The binder covers a patch of a Thalassomonas type III secretion system chaperone made of an exposed strand edge, the loops beside it and parts of two helices. The starting 72-residue minibinder pairs its second strand with that edge and lays its N-terminal loop against the helices.

Target sequence: MTEHTTHLQAWLNEMGRQQGTNFTLDEQGRCFIKANDETSLCLFGIAGSDHFYINVELIEVPVTAAENLFKCALSLNLFQQETRGATIAFDDQANMLMLCYSGSYESNSFQDFSNVLNNMIDLTASLKPQLQESLSDHAQGSAPLQETAPFMHEGGLRL

Starting binder sequence: SKRIEDYDVIHAYRPRPGYGPVPYVYLTNKKPKLLKREGDKYYLEVNGEEVIVDLSKLSEQQREHFFKLLSQ

This is the structural model for those sequences.
Amino acid sequence: MTEHTTHLQAWLNEMGRQQGTNFTLDEQGRCFIKANDETSLCLFGIAGSDHFYINVELIEVPVTAAENLFKCALSLNLFQQETRGATIAFDDQANMLMLCYSGSYESNSFQDFSNVLNNMIDLTASLKPQLQESLSDHAQGSAPLQETAPFMHEGGLRL
Amino acid sequence: SKRIEDYDVIHAYRPRPGYGPVPYVYLTNKKPKLLKREGDKYYLEVNGEEVIVDLSKLSEQQREHFFKLLSQ
Repeated sequence: MTEHTTHLQAWLNEMGRQQGTNFTLDEQGRCFIKANDETSLCLFGIAGSDHFYINVELIEVPVTAAENLFKCALSLNLFQQETRGATIAFDDQANMLMLCYSGSYESNSFQDFSNVLNNMIDLTASLKPQLQESLSDHAQGSAPLQETAPFMHEGGLRL
Repeated sequence: SKRIEDYDVIHAYRPRPGYGPVPYVYLTNKKPKLLKREGDKYYLEVNGEEVIVDLSKLSEQQREHFFKLLSQ
């Protein structure tokens, strides 16, 4: 266990204190959590990084309609208030959209860490229905671009 | 609504697609159902999933907590 994963482990020990247990990092500095029937996440530290990381599973990318799903995910990323400072990313190995956050140990208290983690779980519940709806033929959820001629692509906002 | 630190904690194993077998921390608000035991391996149903708790991979604190959950 590296010096930075020692810090994360101490937070995980505090998180389990009420229950008389702890959340243990594995040999690679990871803790996989199944928070209910539908929420799976990984907390981890990286050797040489002064940041902790939280990756929460959102939705498996289907064989069909993946383009609509990716477009929806990118649109949600654009405004960041939909993701509250986290980012939607694609995990190619798991074929999964993930909600990802990183924070520094120095600028976050244990309470900040705990709040971010719980907020990401709550945010996942809000994001999954929107992403799932993008998989239907008629569910885009946003107005089409206007006939005025914006210069930007989807995701850009300048002329 | 319920924060993750308020759940009961079960350290268990299952295979995960794309990642070899890894331990998971399962959070539950229900008593786990013991299905069978084979030595140090306890086969449980947790949140509708079949999982394996391997005592040889737990710390003493984690074992004590696990046995409290089974006995409640």

All structures here are computed, and the outcomes are judged from their interfaces, not measured. Each design makes one replacement in the parent sequence, the best binder so far, and only improvements are carried forward.

## Design 1: Tyr7

The binder is altered by valine in place of Tyr7, and its predicted grip on the target loosens. Either side chain at this loop position only grazes target Gln19, but the binder shifts. Its Arg3 loses target Asn115 and Asn118, and its Ile4 leaves target Leu117, which may outweigh new contacts elsewhere.

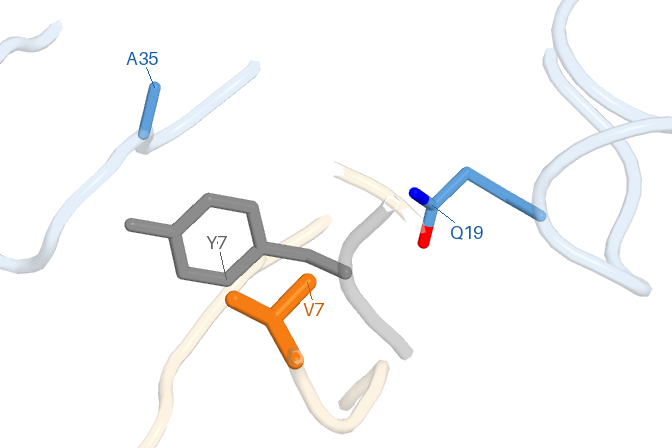
Valine (orange) in place of Tyr7 (gray), with target Gln19 and Ala35 in blue. In every panel, a dashed line is a polar contact in that particular model; the text follows the consensus of the predictions, so the two can differ.

## Design 2: Glu5

With tyrosine in place of Glu5, the binder is predicted to bind far more weakly than the parent sequence. This loop glutamate rests against target Met15 and hydrogen-bonds to Ser114 and Asn118. With tyrosine the binder cannot be placed reliably, perhaps because the ring is too bulky for the site.

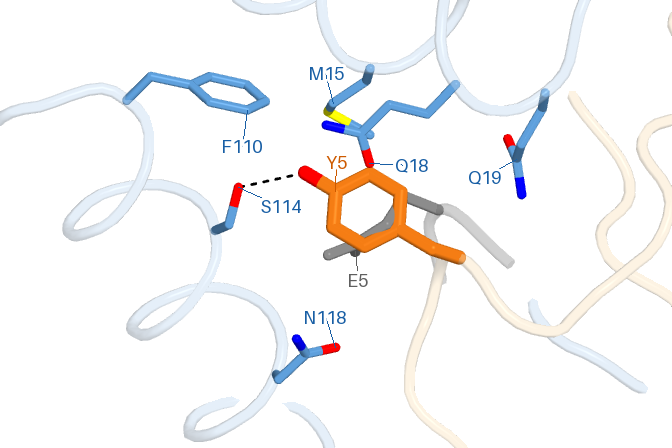
Tyrosine in place of Glu5, with target Met15, Ser114 and Asn118.

## Design 3: Val9

For threonine in place of Val9, the predicted outcome is a loss of affinity. Valine, in the first strand, lies against target Thr21 and Phe23, while threonine keeps only Phe23. The shapes are similar, so a hydroxyl probably suits this aromatic neighbour less well than a methyl.

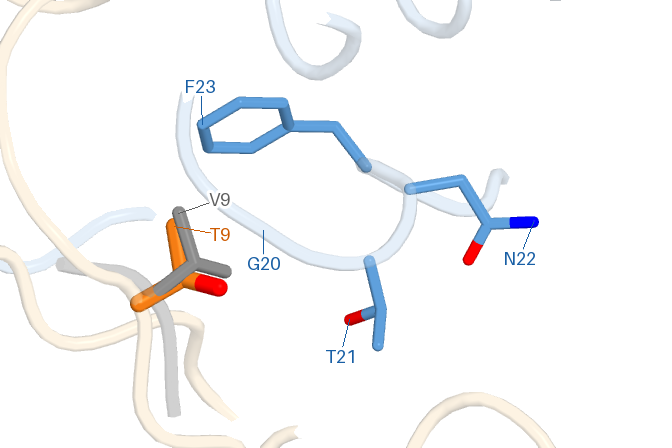
Threonine in place of Val9, with target Thr21 and Phe23.

## Design 4: Val25

Here leucine in place of Val25 lowers predicted binding. This second-strand residue keeps its backbone hydrogen bonds to target Phe32 and Lys34, still touches Phe23 and Ile33, and now reaches Cys31. Binder Gln61 loses its hydrogen bond to target Asn22, so the extra length may disturb the fit elsewhere.

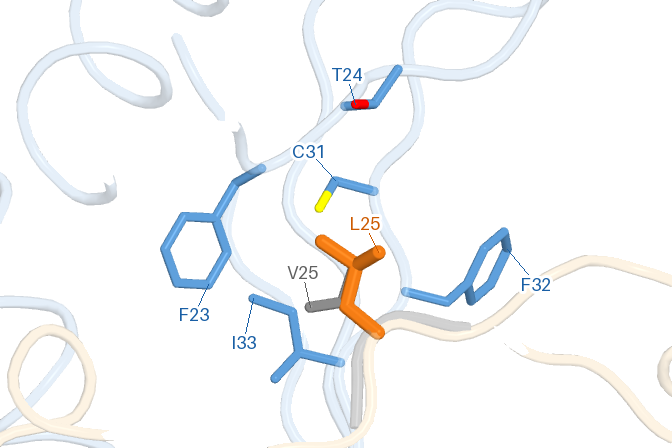
Leucine in place of Val25, with target Phe23, Cys31 and Ile33.

## Design 5: Glu49

Putting aspartate in place of Glu49 loosens the binder's modelled grip. Both acids form a salt bridge from the fifth strand to target Lys34. Binder Gln61 slips off target Thr21 while hydrogen bonds appear elsewhere, so the contacts offer no clear explanation.

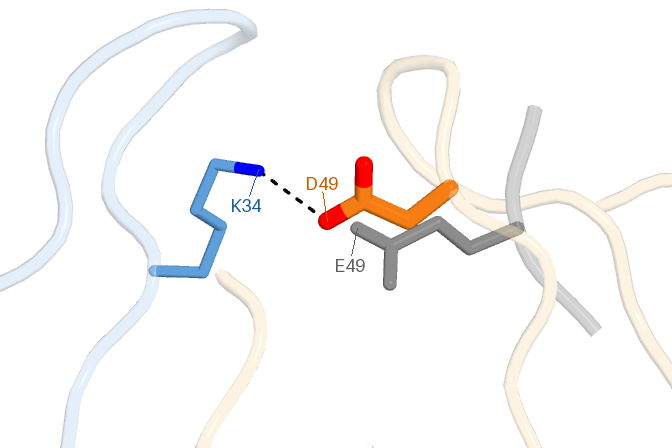
Aspartate in place of Glu49, with target Lys34.

## Design 6: Val9

With arginine in place of Val9, the binder is expected to bind far more weakly than the parent sequence. No dependable bound arrangement emerges. A long, charged side chain probably fits poorly where valine nestles against target Thr21 and Phe23.

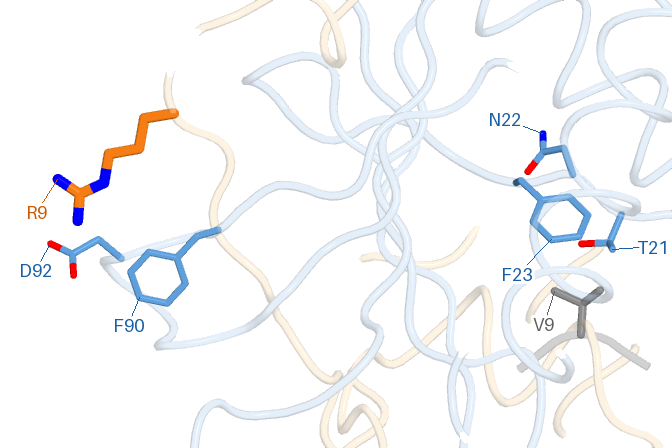
Arginine in place of Val9, overlaid on the parent's pose, with target Thr21 and Phe23.

## Design 7: Gln61

For tyrosine in place of Gln61, the prediction is essentially no change in affinity. From the binder's helix, glutamine touches target Gly20 and Thr21 and hydrogen-bonds to Asn22 and the Gly20 backbone. Tyrosine lies across the same stretch and bonds to the Thr21 backbone, apparently an even trade. Glutamine stays.

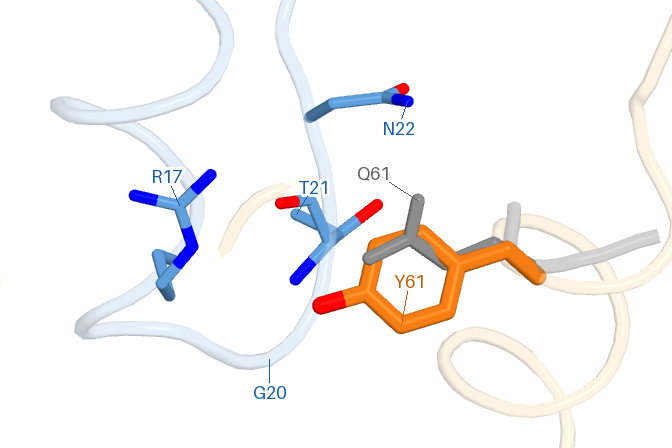
Tyrosine in place of Gln61, with target Gly20, Thr21 and Asn22.

## Design 8: Gln62

Here arginine in place of Gln62 lowers computed binding. Arginine keeps this helix position's hydrogen bonds to target Asn22 and Thr24 and also reaches the Asn22 backbone. The contacts do not explain the loss, a reminder that added hydrogen bonds need not improve a design.

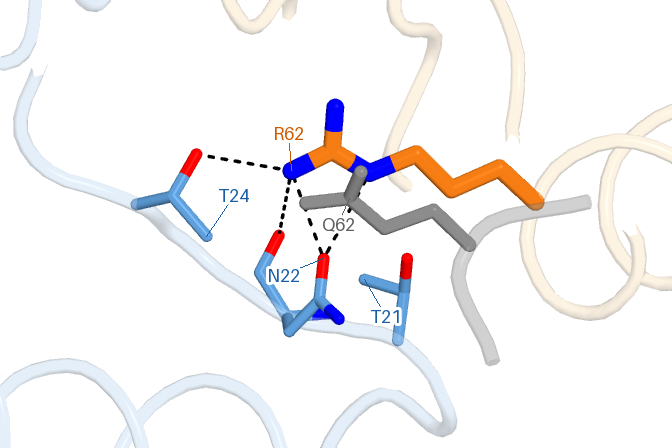
Arginine in place of Gln62, with target Asn22 and Thr24.

## Design 9: Val25

The binder is altered by proline in place of Val25, and its predicted grip stays about as it was. Proline has no amide hydrogen, and the backbone bond to target Phe32 disappears, as does contact with Ile33. It retains Phe23 and Lys34, and new contacts from binder Tyr7 and His11 may compensate. Valine stays.

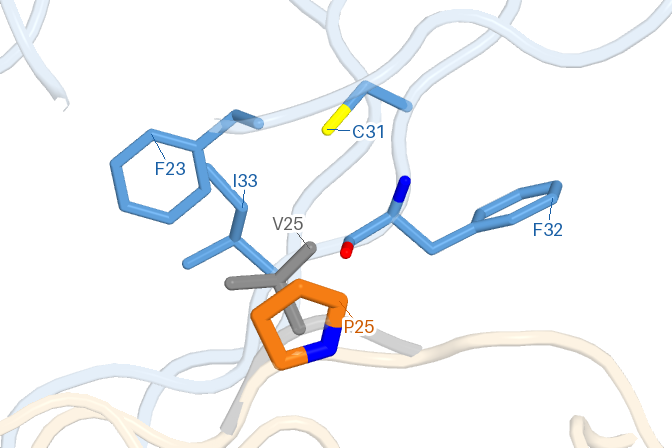
Proline in place of Val25, with target Phe23, Phe32 and Ile33.

## Design 10: Glu5

With aspartate in place of Glu5, the binder is predicted to bind more weakly than the parent sequence. The shorter acid gives up target Met15, Ser114 and Asn118 and settles against Gln19. Since the charge is unchanged, reach seems to matter.

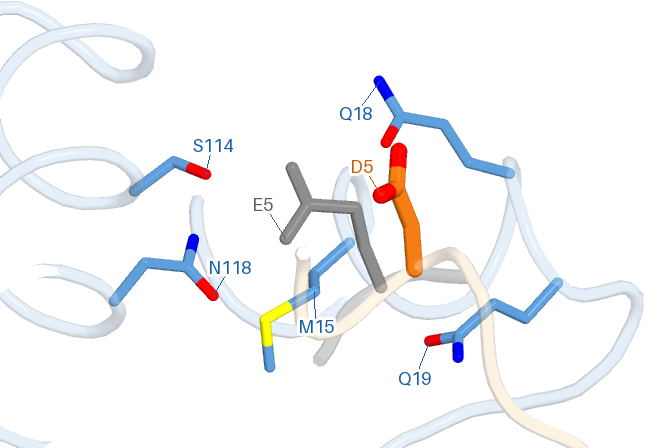
Aspartate in place of Glu5, with target Met15, Gln19, Ser114 and Asn118.

## Design 11: Asp6

For valine in place of Asp6, the predicted outcome is a large loss of affinity. Aspartate only brushes target Gln18 and Gln19, yet with valine the binder's placement becomes uncertain. Direct contacts cannot account for this; aspartate may help shape the N-terminal loop.

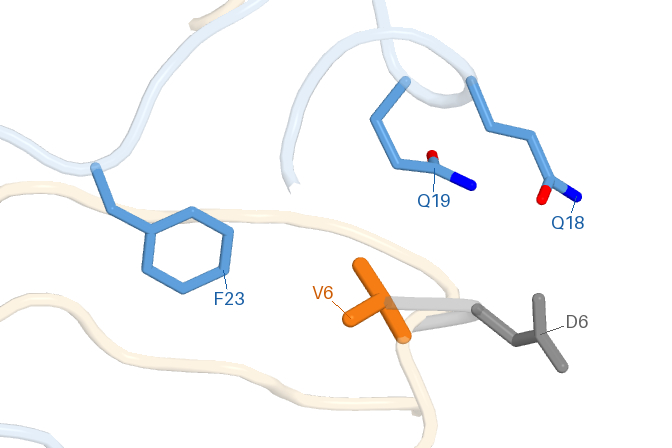
Valine in place of Asp6, overlaid on the parent's pose, with target Gln18, Gln19 and Phe23.

## Design 12: Arg16

Here leucine in place of Arg16 raises predicted binding, and the replacement joins the parent sequence. This first-strand position gives up a salt bridge to target Glu57, and leucine finds no lasting partner on the target. Binder Tyr7 gains target Gln19 and Asn36, and binder His11 bonds to target Thr21. Those contacts also arise in designs 9 and 10 without improvement, so the cause remains unclear.

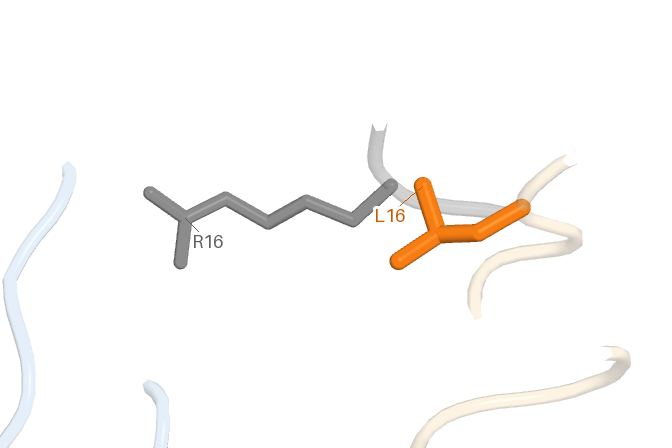
Leucine in place of Arg16, with the earlier binder overlaid on the new pose.

## Design 13: Arg3

Putting histidine in place of Arg3 loosens the modelled grip. Arginine extends from the loop to hydrogen-bond with target Ser114 and Asn115 and lean on Asn118. Histidine, probably too short, only skims Asn118, and binder Ile4 loses target Ile121.

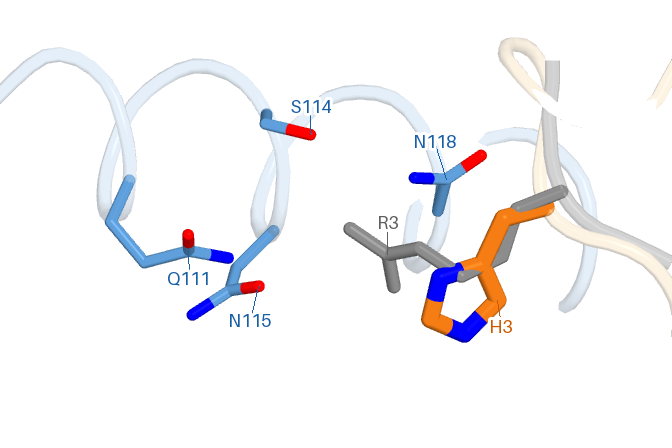
Histidine in place of Arg3, with target Ser114, Asn115 and Asn118.

## Design 14: Leu27

With phenylalanine in place of Leu27, the binder is predicted to bind more strongly than the parent sequence, and the replacement is kept. This second-strand residue loses target Ala35 but retains Phe23, Ile33 and its backbone bonds to Lys34 and Asn36. The ring may fill this hydrophobic patch better. Binder His11 gains target Phe23 and binder Tyr26 gains target Asp37, though some neighbouring contacts lapse.

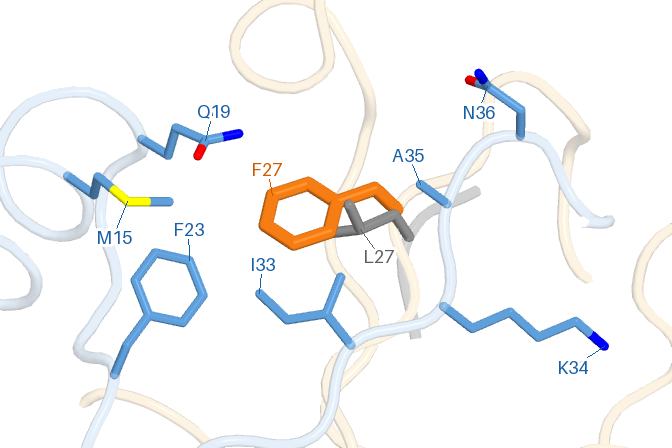
Phenylalanine in place of Leu27, with target Phe23, Ile33 and Ala35.

## Design 15: Glu5

For lysine in place of Glu5, the predicted outcome is a loss of affinity. Glutamate's hydrogen bond to target Asn118 goes, and lysine makes no stable contact. The binder shifts and its Arg3 loses target Ser114, Asn115 and Asn118, suggesting that glutamate helps anchor the loop.

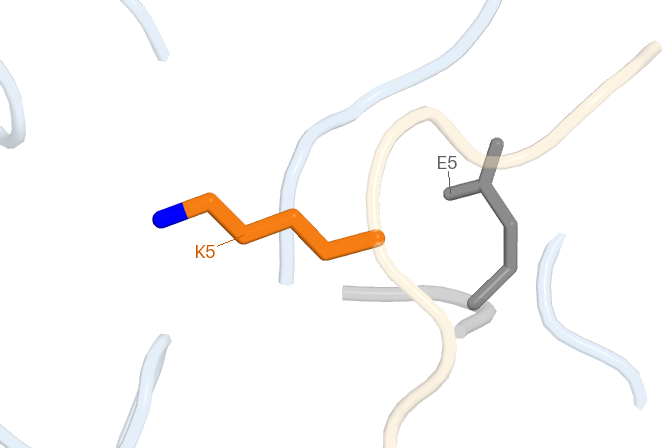
Lysine in place of Glu5, with the earlier binder overlaid on the new pose.

## Design 16: Glu49

Here valine in place of Glu49 keeps predicted binding roughly steady. The salt bridge to target Lys34 vanishes, and valine has no persistent target contact. A new bridge from binder Arg14 to target Glu57 may offset the loss. Glutamate stays.

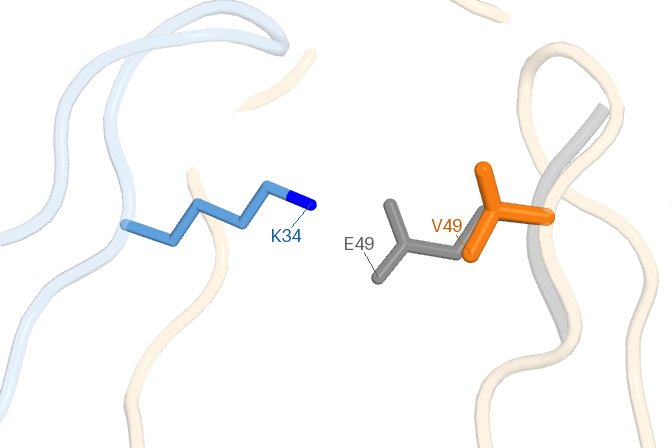
Valine in place of Glu49, with target Lys34.

## What the target wants

The best binder is design 14, with leucine in place of Arg16 and phenylalanine in place of Leu27. Its interface is confidently modelled, and its predicted binding is far better than that of the starting binder.

Final binder sequence: SKRIEDYDVIHAYRPLPGYGPVPYVYFTNKKPKLLKREGDKYYLEVNGEEVIVDLSKLSEQQREHFFKLLSQ

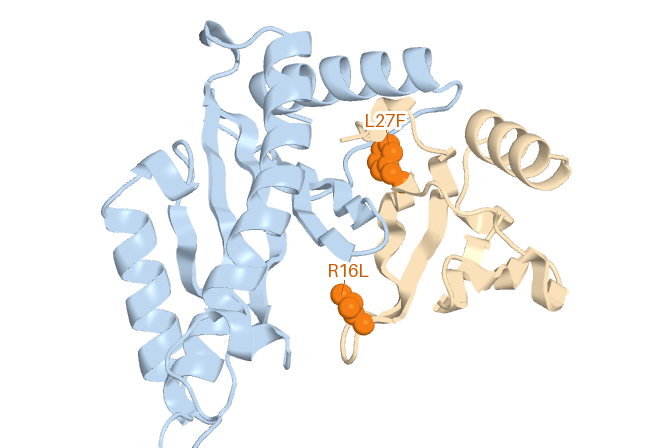
The final complex, with the target in pale blue, the binder in pale orange and its Leu16 and Phe27 side chains as orange spheres.

The predictions favor a binder strand paired with the target edge around Lys34, with hydrophobic side chains over target Phe23 and Ile33. On the binder, that means phenylalanine at 27, valine rather than a polar or charged residue at 9, and a compact valine or proline rather than leucine at 25.

Against the target helices, they favor leaving the binder's loop intact: long polar side chains at Arg3 and Glu5, and also Asp6 and Tyr7, despite their sparse starting contacts. Beside target Asn22, binder position 61 accepts glutamine or tyrosine, while 62 prefers glutamine to arginine. Individual salt bridges appear dispensable: binder position 16 fares better as leucine, and 49 tolerates valine, although aspartate there is best avoided.